The starting design is a 68-residue minibinder, modelled against a bacterial serine protease with its N-terminal loop and first helix forming most of the interface. All structures are computer models, and all effects on binding are predicted from them rather than measured.

Target sequence: MSFAAELATVAERLRRATVQVRGRSPGTGSGIVWRPRLIVTNAHVATGRSVVIESADGAVLKARLAASDRQRDLAVLEADTEGLLPAELAASDALKVGALVFAVGNPLGLSGAVTTGIVYSLARTRRGAPLILADVRLLPGNSGGPLGDAAGRVVGVNTMILRGLAAAIPSDVVERFLRDLRLAA

Starting design: GPDFGFAIGDNSPEYLIYMGEFFADRITDPEGLREAIEEFKEMRAEEEDPARKKALSENIEDFEEELR

Predicted complex (target, then binder):
Amino acid sequence: MSFAAELATVAERLRRATVQVRGRSPGTGSGIVWRPRLIVTNAHVATGRSVVIESADGAVLKARLAASDRQRDLAVLEADTEGLLPAELAASDALKVGALVFAVGNPLGLSGAVTTGIVYSLARTRRGAPLILADVRLLPGNSGGPLGDAAGRVVGVNTMILRGLAAAIPSDVVERFLRDLRLAA
Amino acid sequence: GPDFGFAIGDNSPEYLIYMGEFFADRITDPEGLREAIEEFKEMRAEEEDPARKKALSENIEDFEEELR
Repeated sequence: MSFAAELATVAERLRRATVQVRGRSPGTGSGIVWRPRLIVTNAHVATGRSVVIESADGAVLKARLAASDRQRDLAVLEADTEGLLPAELAASDALKVGALVFAVGNPLGLSGAVTTGIVYSLARTRRGAPLILADVRLLPGNSGGPLGDAAGRVVGVNTMILRGLAAAIPSDVVERFLRDLRLAA
Repeated sequence: GPDFGFAIGDNSPEYLIYMGEFFADRITDPEGLREAIEEFKEMRAEEEDPARKKALSENIEDFEEELR
């Protein structure tokens, strides 16, 4: 398999687990099918008790806001995801500076655009929470969507642009958040 | 594109207030805070909506307090 075909396969694996999350106005964000019935996104994306989501295949679903944590900028949506495949996940504690990573954009209307780059640093917030900084361009709609590794596994949730770098919430932080809510598998 | 921001197309006053608190936690060095202050001042100067201007002013105050 050529290098280009391998990159396309990685992008497709991430894209098929990515949903559009429609907020209050244009320029909505993304979400990730994390588990059956559970979609992870940012708290700043999921701003109502119910939201509309659209899958990569164009299925439109109603989702309920099951939990939100503004400090972590994470939210969990519950929806009937039958027919959608959950993302493949990787532990973010194995991620290394310089690793190849991919950001997937909003799949609706703009096609599931992908950008790529490398992990710039593995940082911490002032409160000590881990944060991935990546030299990857984030596009409108990337908030709440996946940062994936070269195997097409989700290592983080894109949240913001910091000093021109992509900031992503590590998958291990997401798993801790779900465990605190008793929603972990 | 911008050096700071959420990757969405809507920066309502609610998002702007939330953004300031969130960024203040994640910008851990003084030079980064000065850069954020400068960028938010530029955004405020171009903003026409009074509520958005006020939110941007509150964010700048939060960043300035972190510098002290």

Binder residues D3 to I8 lie along the protease, hydrogen bonding to the main chain of target G141 to S143, I161, R163 and G164. Helix 1 rests against target H44, R70, D73 and M160, while acidic residues farther along the binder pair with target R126 and R163. Each variant is made from, and compared with, the best design so far, called the incumbent.

Y18→R + E31→G replaces a helix 1 tyrosine lying against target H44 and R70, and a helix 2 glutamate that grazes target R163. As far as predicted binding goes, the pair is detrimental. The variant cannot be placed reliably on the target. Arginine may be repelled by R70, and glycine may loosen the helix, but their effects cannot be separated.

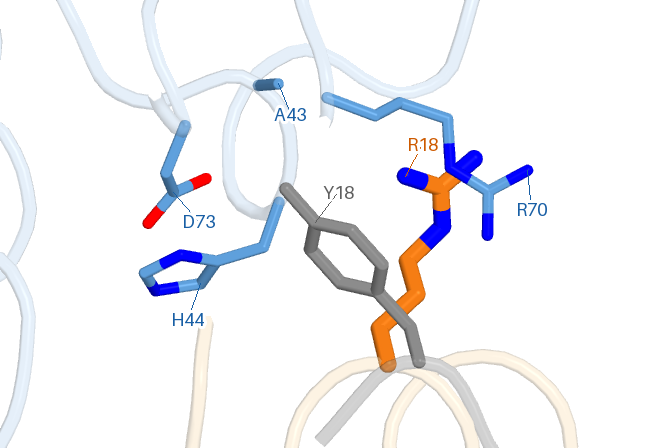
Y18→R laid onto the incumbent's pose near target H44, R70 and D73, with the old side chain gray, the new one orange and target residues blue. These views use one predicted model apiece and draw its polar contacts as dashes; some don't hold up in repeat predictions, and the text doesn't count them.

E14→R + E35→Q alters glutamates in helices 1 and 2 that form salt bridges with target R24 and R163, respectively. The expected effect is that binding gets weaker. No dependable pose emerges, although reversing one charge and erasing the other plausibly costs the attraction to both arginines.

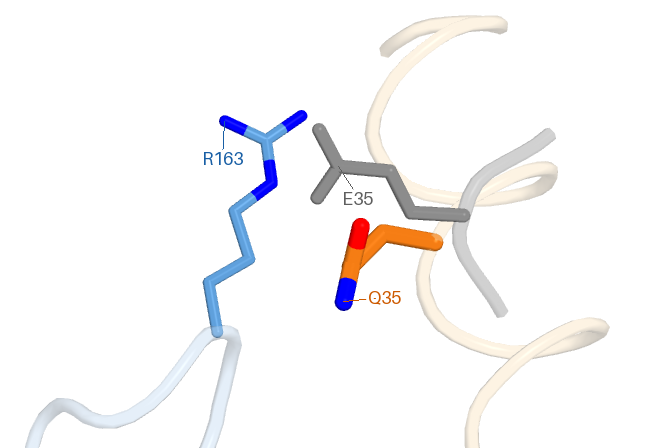
E35→Q beside target R163.

A7→P changes a loop alanine that touches target L138 and N142 and hydrogen bonds through its backbone to target G141, N142 and S143. The computed verdict is reduced binding. The new contacts are uncertain, but proline lacks an amide hydrogen and restricts the main chain, so it probably disrupts this network.

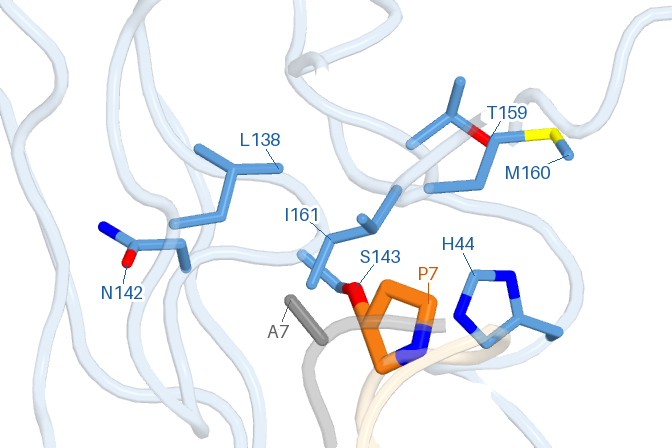
A7→P among target H44, L138, N142, S143 and I161.

G32→E + E66→D affects a helix 2 glycine at the fringe of target R163 and a helix 3 glutamate that lies against target R126 in a salt bridge. The pair makes for a worse predicted binder, with no well-defined placement. The shorter aspartate may reach R126 poorly, though the added side chain at position 32 could also be responsible.

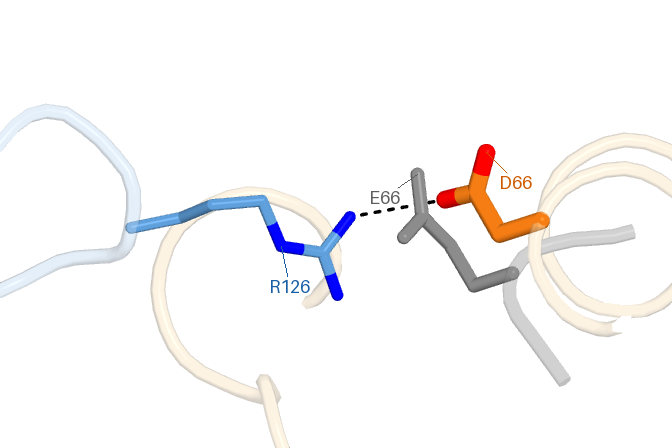
E66→D beside target R126.

D10→L replaces a loop aspartate that only brushes target P26 and G27. The model indicates impaired binding and leaves the pose unresolved. Such marginal contacts do not explain the loss.

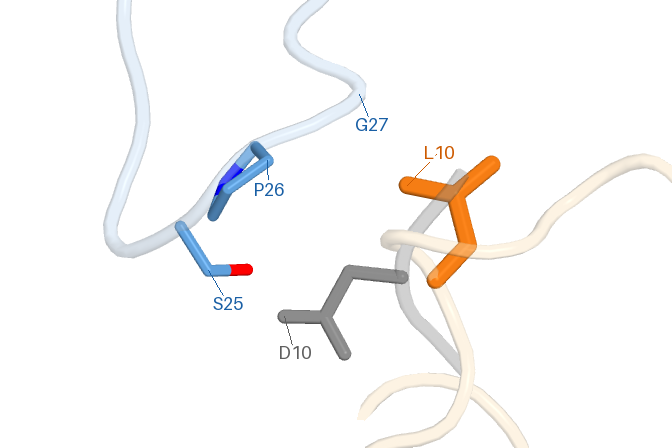
D10→L laid onto the incumbent's pose near target S25, P26 and G27.

E66→R changes only the helix 3 glutamate paired with target R126. The modelled interaction suffers. Although the variant has no trustworthy pose, the likely cause is that an attractive pair becomes two positive charges. With the aspartate variant, this suggests that charge, and perhaps reach, matters here.

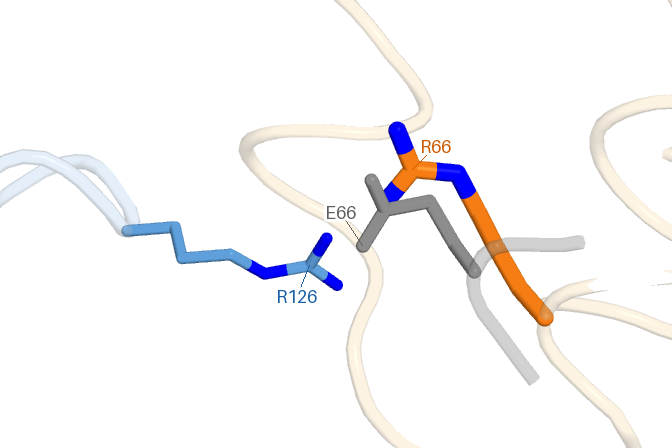
E66→R beside target R126.

F22→W + E35→L alters a helix 1 phenylalanine seated against target D73 and M160, along with the glutamate bridging to target R163. For binding, the combination is predicted to be detrimental, and its contacts cannot be assigned. Tryptophan may be too bulky for the site, and leucine cannot keep the salt bridge; either could account for the result.

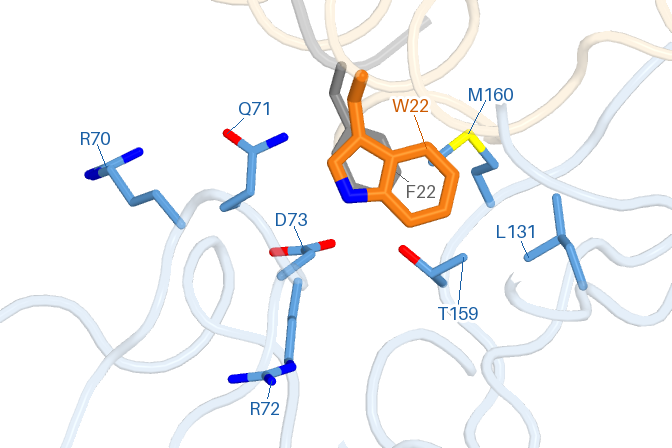
F22→W among target R70, D73, L131 and M160.

F6→Q + G9→H replaces a loop phenylalanine resting on target H44 and M160 and a glycine that skims target G27. Binding is expected to get weaker. The model settles on no clear arrangement. Glutamine presumably gives up the ring's nonpolar packing, while histidine may restrict a loop shape that glycine permits.

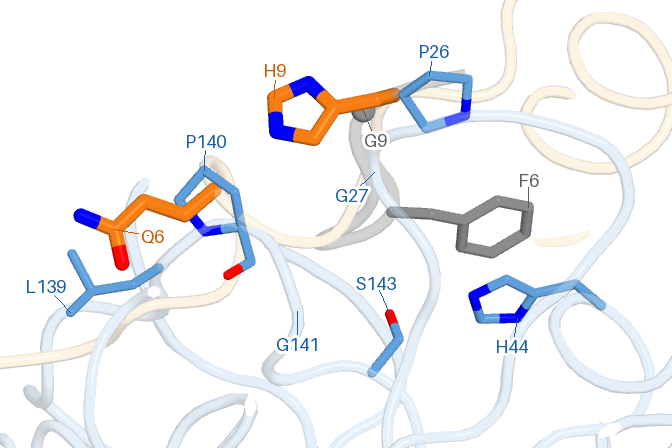
F6→Q + G9→H laid onto the incumbent's pose near target P26, G27, H44 and S143.

D3→Q + D29→R changes two loop aspartates. Binder D3 leans on target R163 and makes backbone hydrogen bonds with it and G164, while binder D29 forms a salt bridge with the same arginine. The predicted verdict is reduced binding, with the geometry left uncertain. Removing negative charge and adding a positive one near R163 is a plausible cause.

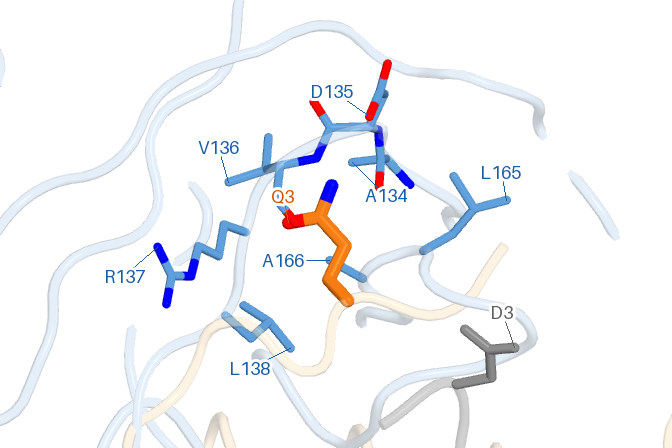
D3→Q laid onto the incumbent's pose, with target D135, R137, L138 and L165 among the residues shown.

Y18→H + F22→L replaces two aromatic residues a turn apart on helix 1, the first touching target H44 and R70, the second target D73 and M160. The pair makes for a far better predicted binder and becomes the incumbent. Both new side chains keep those partners, and H18 adds a hydrogen bond to the R70 backbone. Elsewhere, binder E21 gains a salt bridge with target R70, and binder I8 meets target T28. Binder R26 shifts its hydrogen bond from the backbone of target Q71 to that of R72, and binder F4 loses contact with target L162. Smaller side chains may let the helix seat more closely, but neither substitution is tested alone.

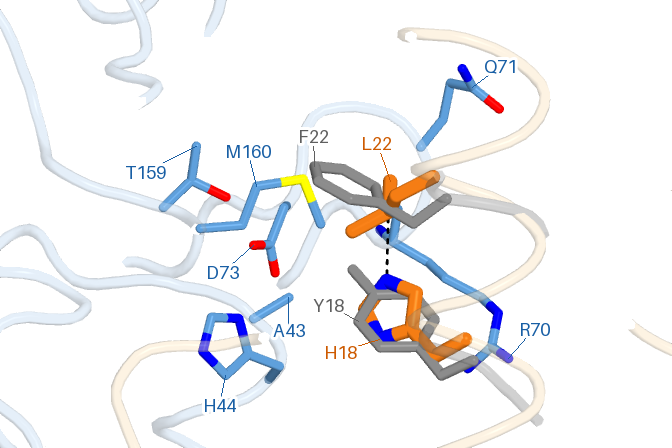
Y18→H + F22→L against target H44, R70, D73 and M160.

A24→L changes a helix 1 alanine whose backbone hydrogen bonds to target R126. The model indicates improved binding, and the substitution is carried forward. L24 keeps that bond and adds no target contact, so the interface does not explain the gain. Leucine might instead steady the binder's own fold.

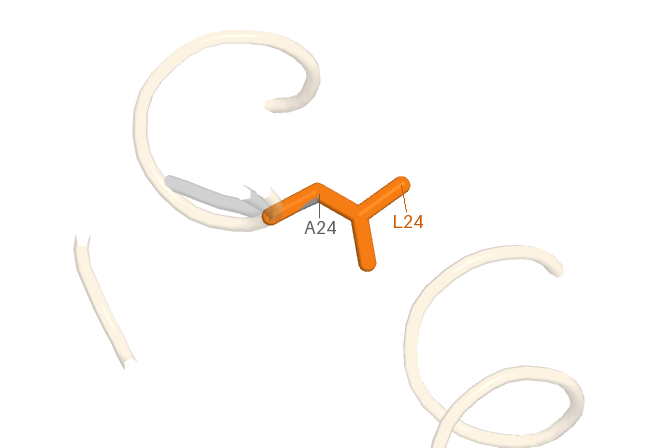
A24→L, with no target residue close enough to be drawn.

L24→I + I27→K alters that leucine and a nearby loop isoleucine. Both hydrogen bond through their backbones to target R126, and I27 also touches target L162. The predicted interaction suffers greatly, and no reliable pose remains. Lysine puts positive charge in place of a nonpolar contact near target arginines, and β-branched isoleucine suits a helix less well than leucine; both may contribute.

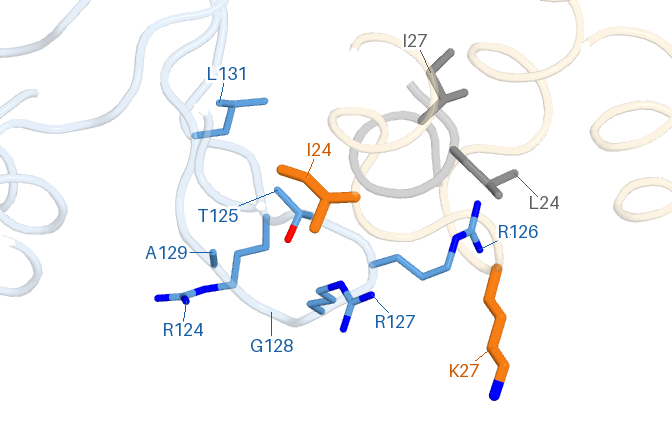
L24→I + I27→K laid onto the incumbent's pose near target R124, T125, R126 and R127.

Y15→H + F23→L replaces a helix 1 tyrosine that now simply rests on target H44 and a phenylalanine contacting target M160 and L162. For predicted binding, the pair is highly beneficial, and this variant becomes the incumbent. H15 stays against H44 and hydrogen bonds to its backbone, as the tyrosine does in the starting design, while L23 touches only M160. Binder I8 gains a backbone hydrogen bond with target T28, binder S12 meets target P26, and binder D25 hydrogen bonds to target T125. Reduced bulk may again help neighbouring segments settle, though the credit belongs to the pair.

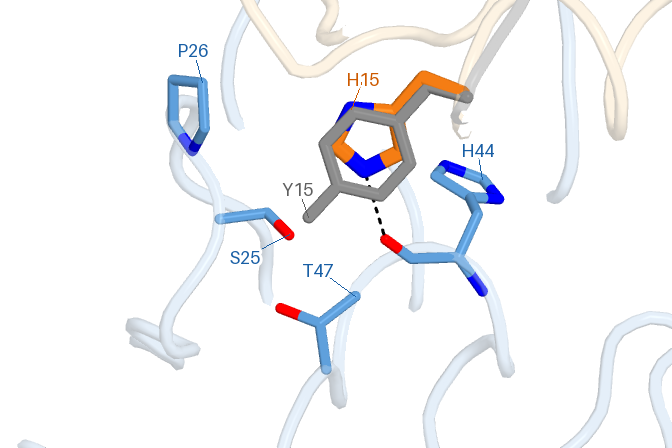
Y15→H near target S25, P26, H44 and T47.

F4→Y + L23→F adds a hydroxyl to the loop ring lying on target L162 and R163, and restores phenylalanine where leucine touches target M160. The expected effect is that binding gets much weaker. Y4 keeps its partners, F23 regains target L162, and binder M19 reaches target H44. However, binder A7 loses its hydrogen bonds to the backbone of target N142 and S143, and binder D3 no longer rests against target G164. The added bulk may displace the loop, trading backbone pairing for less useful packing.

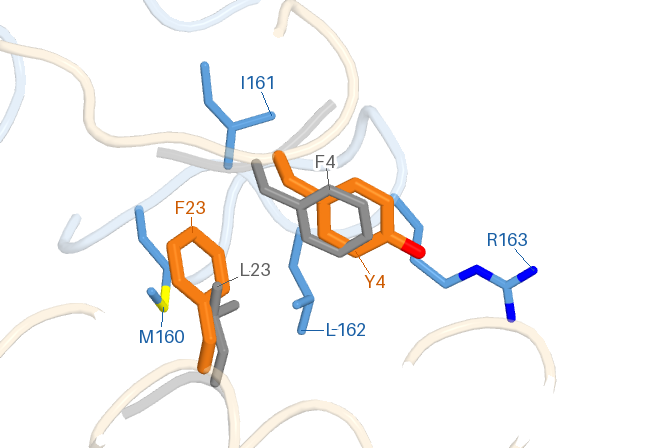
F4→Y + L23→F beside target M160, I161, L162 and R163.

A7→V enlarges the alanine that sits against target N142 and S143 and hydrogen bonds to the backbone of both and of G141. The computed verdict is essentially unchanged binding, so the incumbent stays. V7 preserves those bonds and adds contacts with target L138, L139 and I161, while binder R26 loses its hydrogen bond to target R72. Unlike proline, valine keeps the amide hydrogen, which may be why it is tolerated, but the extra packing brings no net gain.

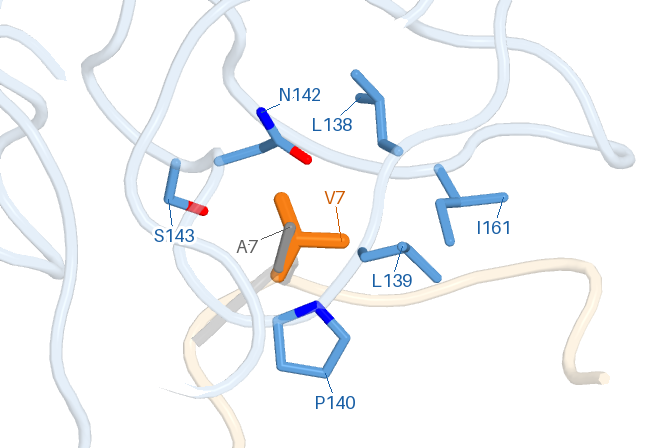
A7→V among target L138, L139, N142, S143 and I161.

The best design overall carries Y15→H + Y18→H + F22→L + F23→L + A24→L. It is predicted to bind far better than the starting design, and its interface is modelled with confidence.

Final design: GPDFGFAIGDNSPEHLIHMGELLLDRITDPEGLREAIEEFKEMRAEEEDPARKKALSENIEDFEEELR

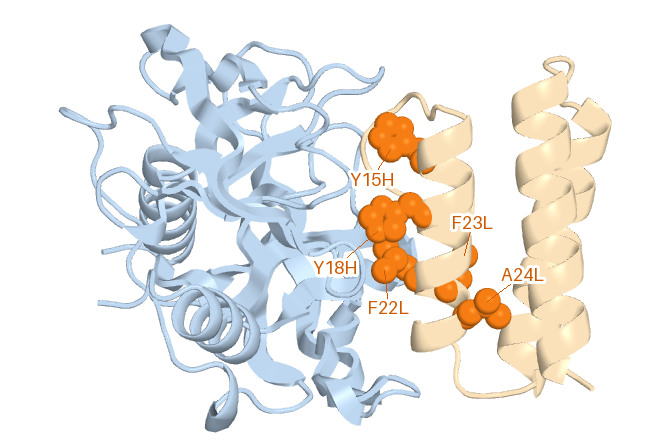
The whole final complex, with the target pale blue, the binder pale orange and side chains that differ from the start as orange spheres.

Against this target, the predictions favor a loop at binder positions 3 to 8 that pairs its backbone with the protease, keeping phenylalanine at 4 and 6 and alanine or valine at 7. On helix 1 they favor moderate size: histidines at 15 and 18 that hydrogen bond to the backbone of target H44 and R70, and leucines at 22 and 23 against target M160, all supported by paired substitutions. Leucine is also preferred to alanine at 24, and aspartate to leucine at 10, for reasons the contacts leave open.

Around this core, the predictions favor a nonpolar residue at binder position 27 and acidic residues facing the target's arginines, most clearly E66 opposite target R126 and, less certainly, D29 and E35 opposite target R163. They argue against proline at 7, large aromatic rings at 22 and 23, positive charge beside those arginines, and added packing that costs the loop its backbone hydrogen bonds.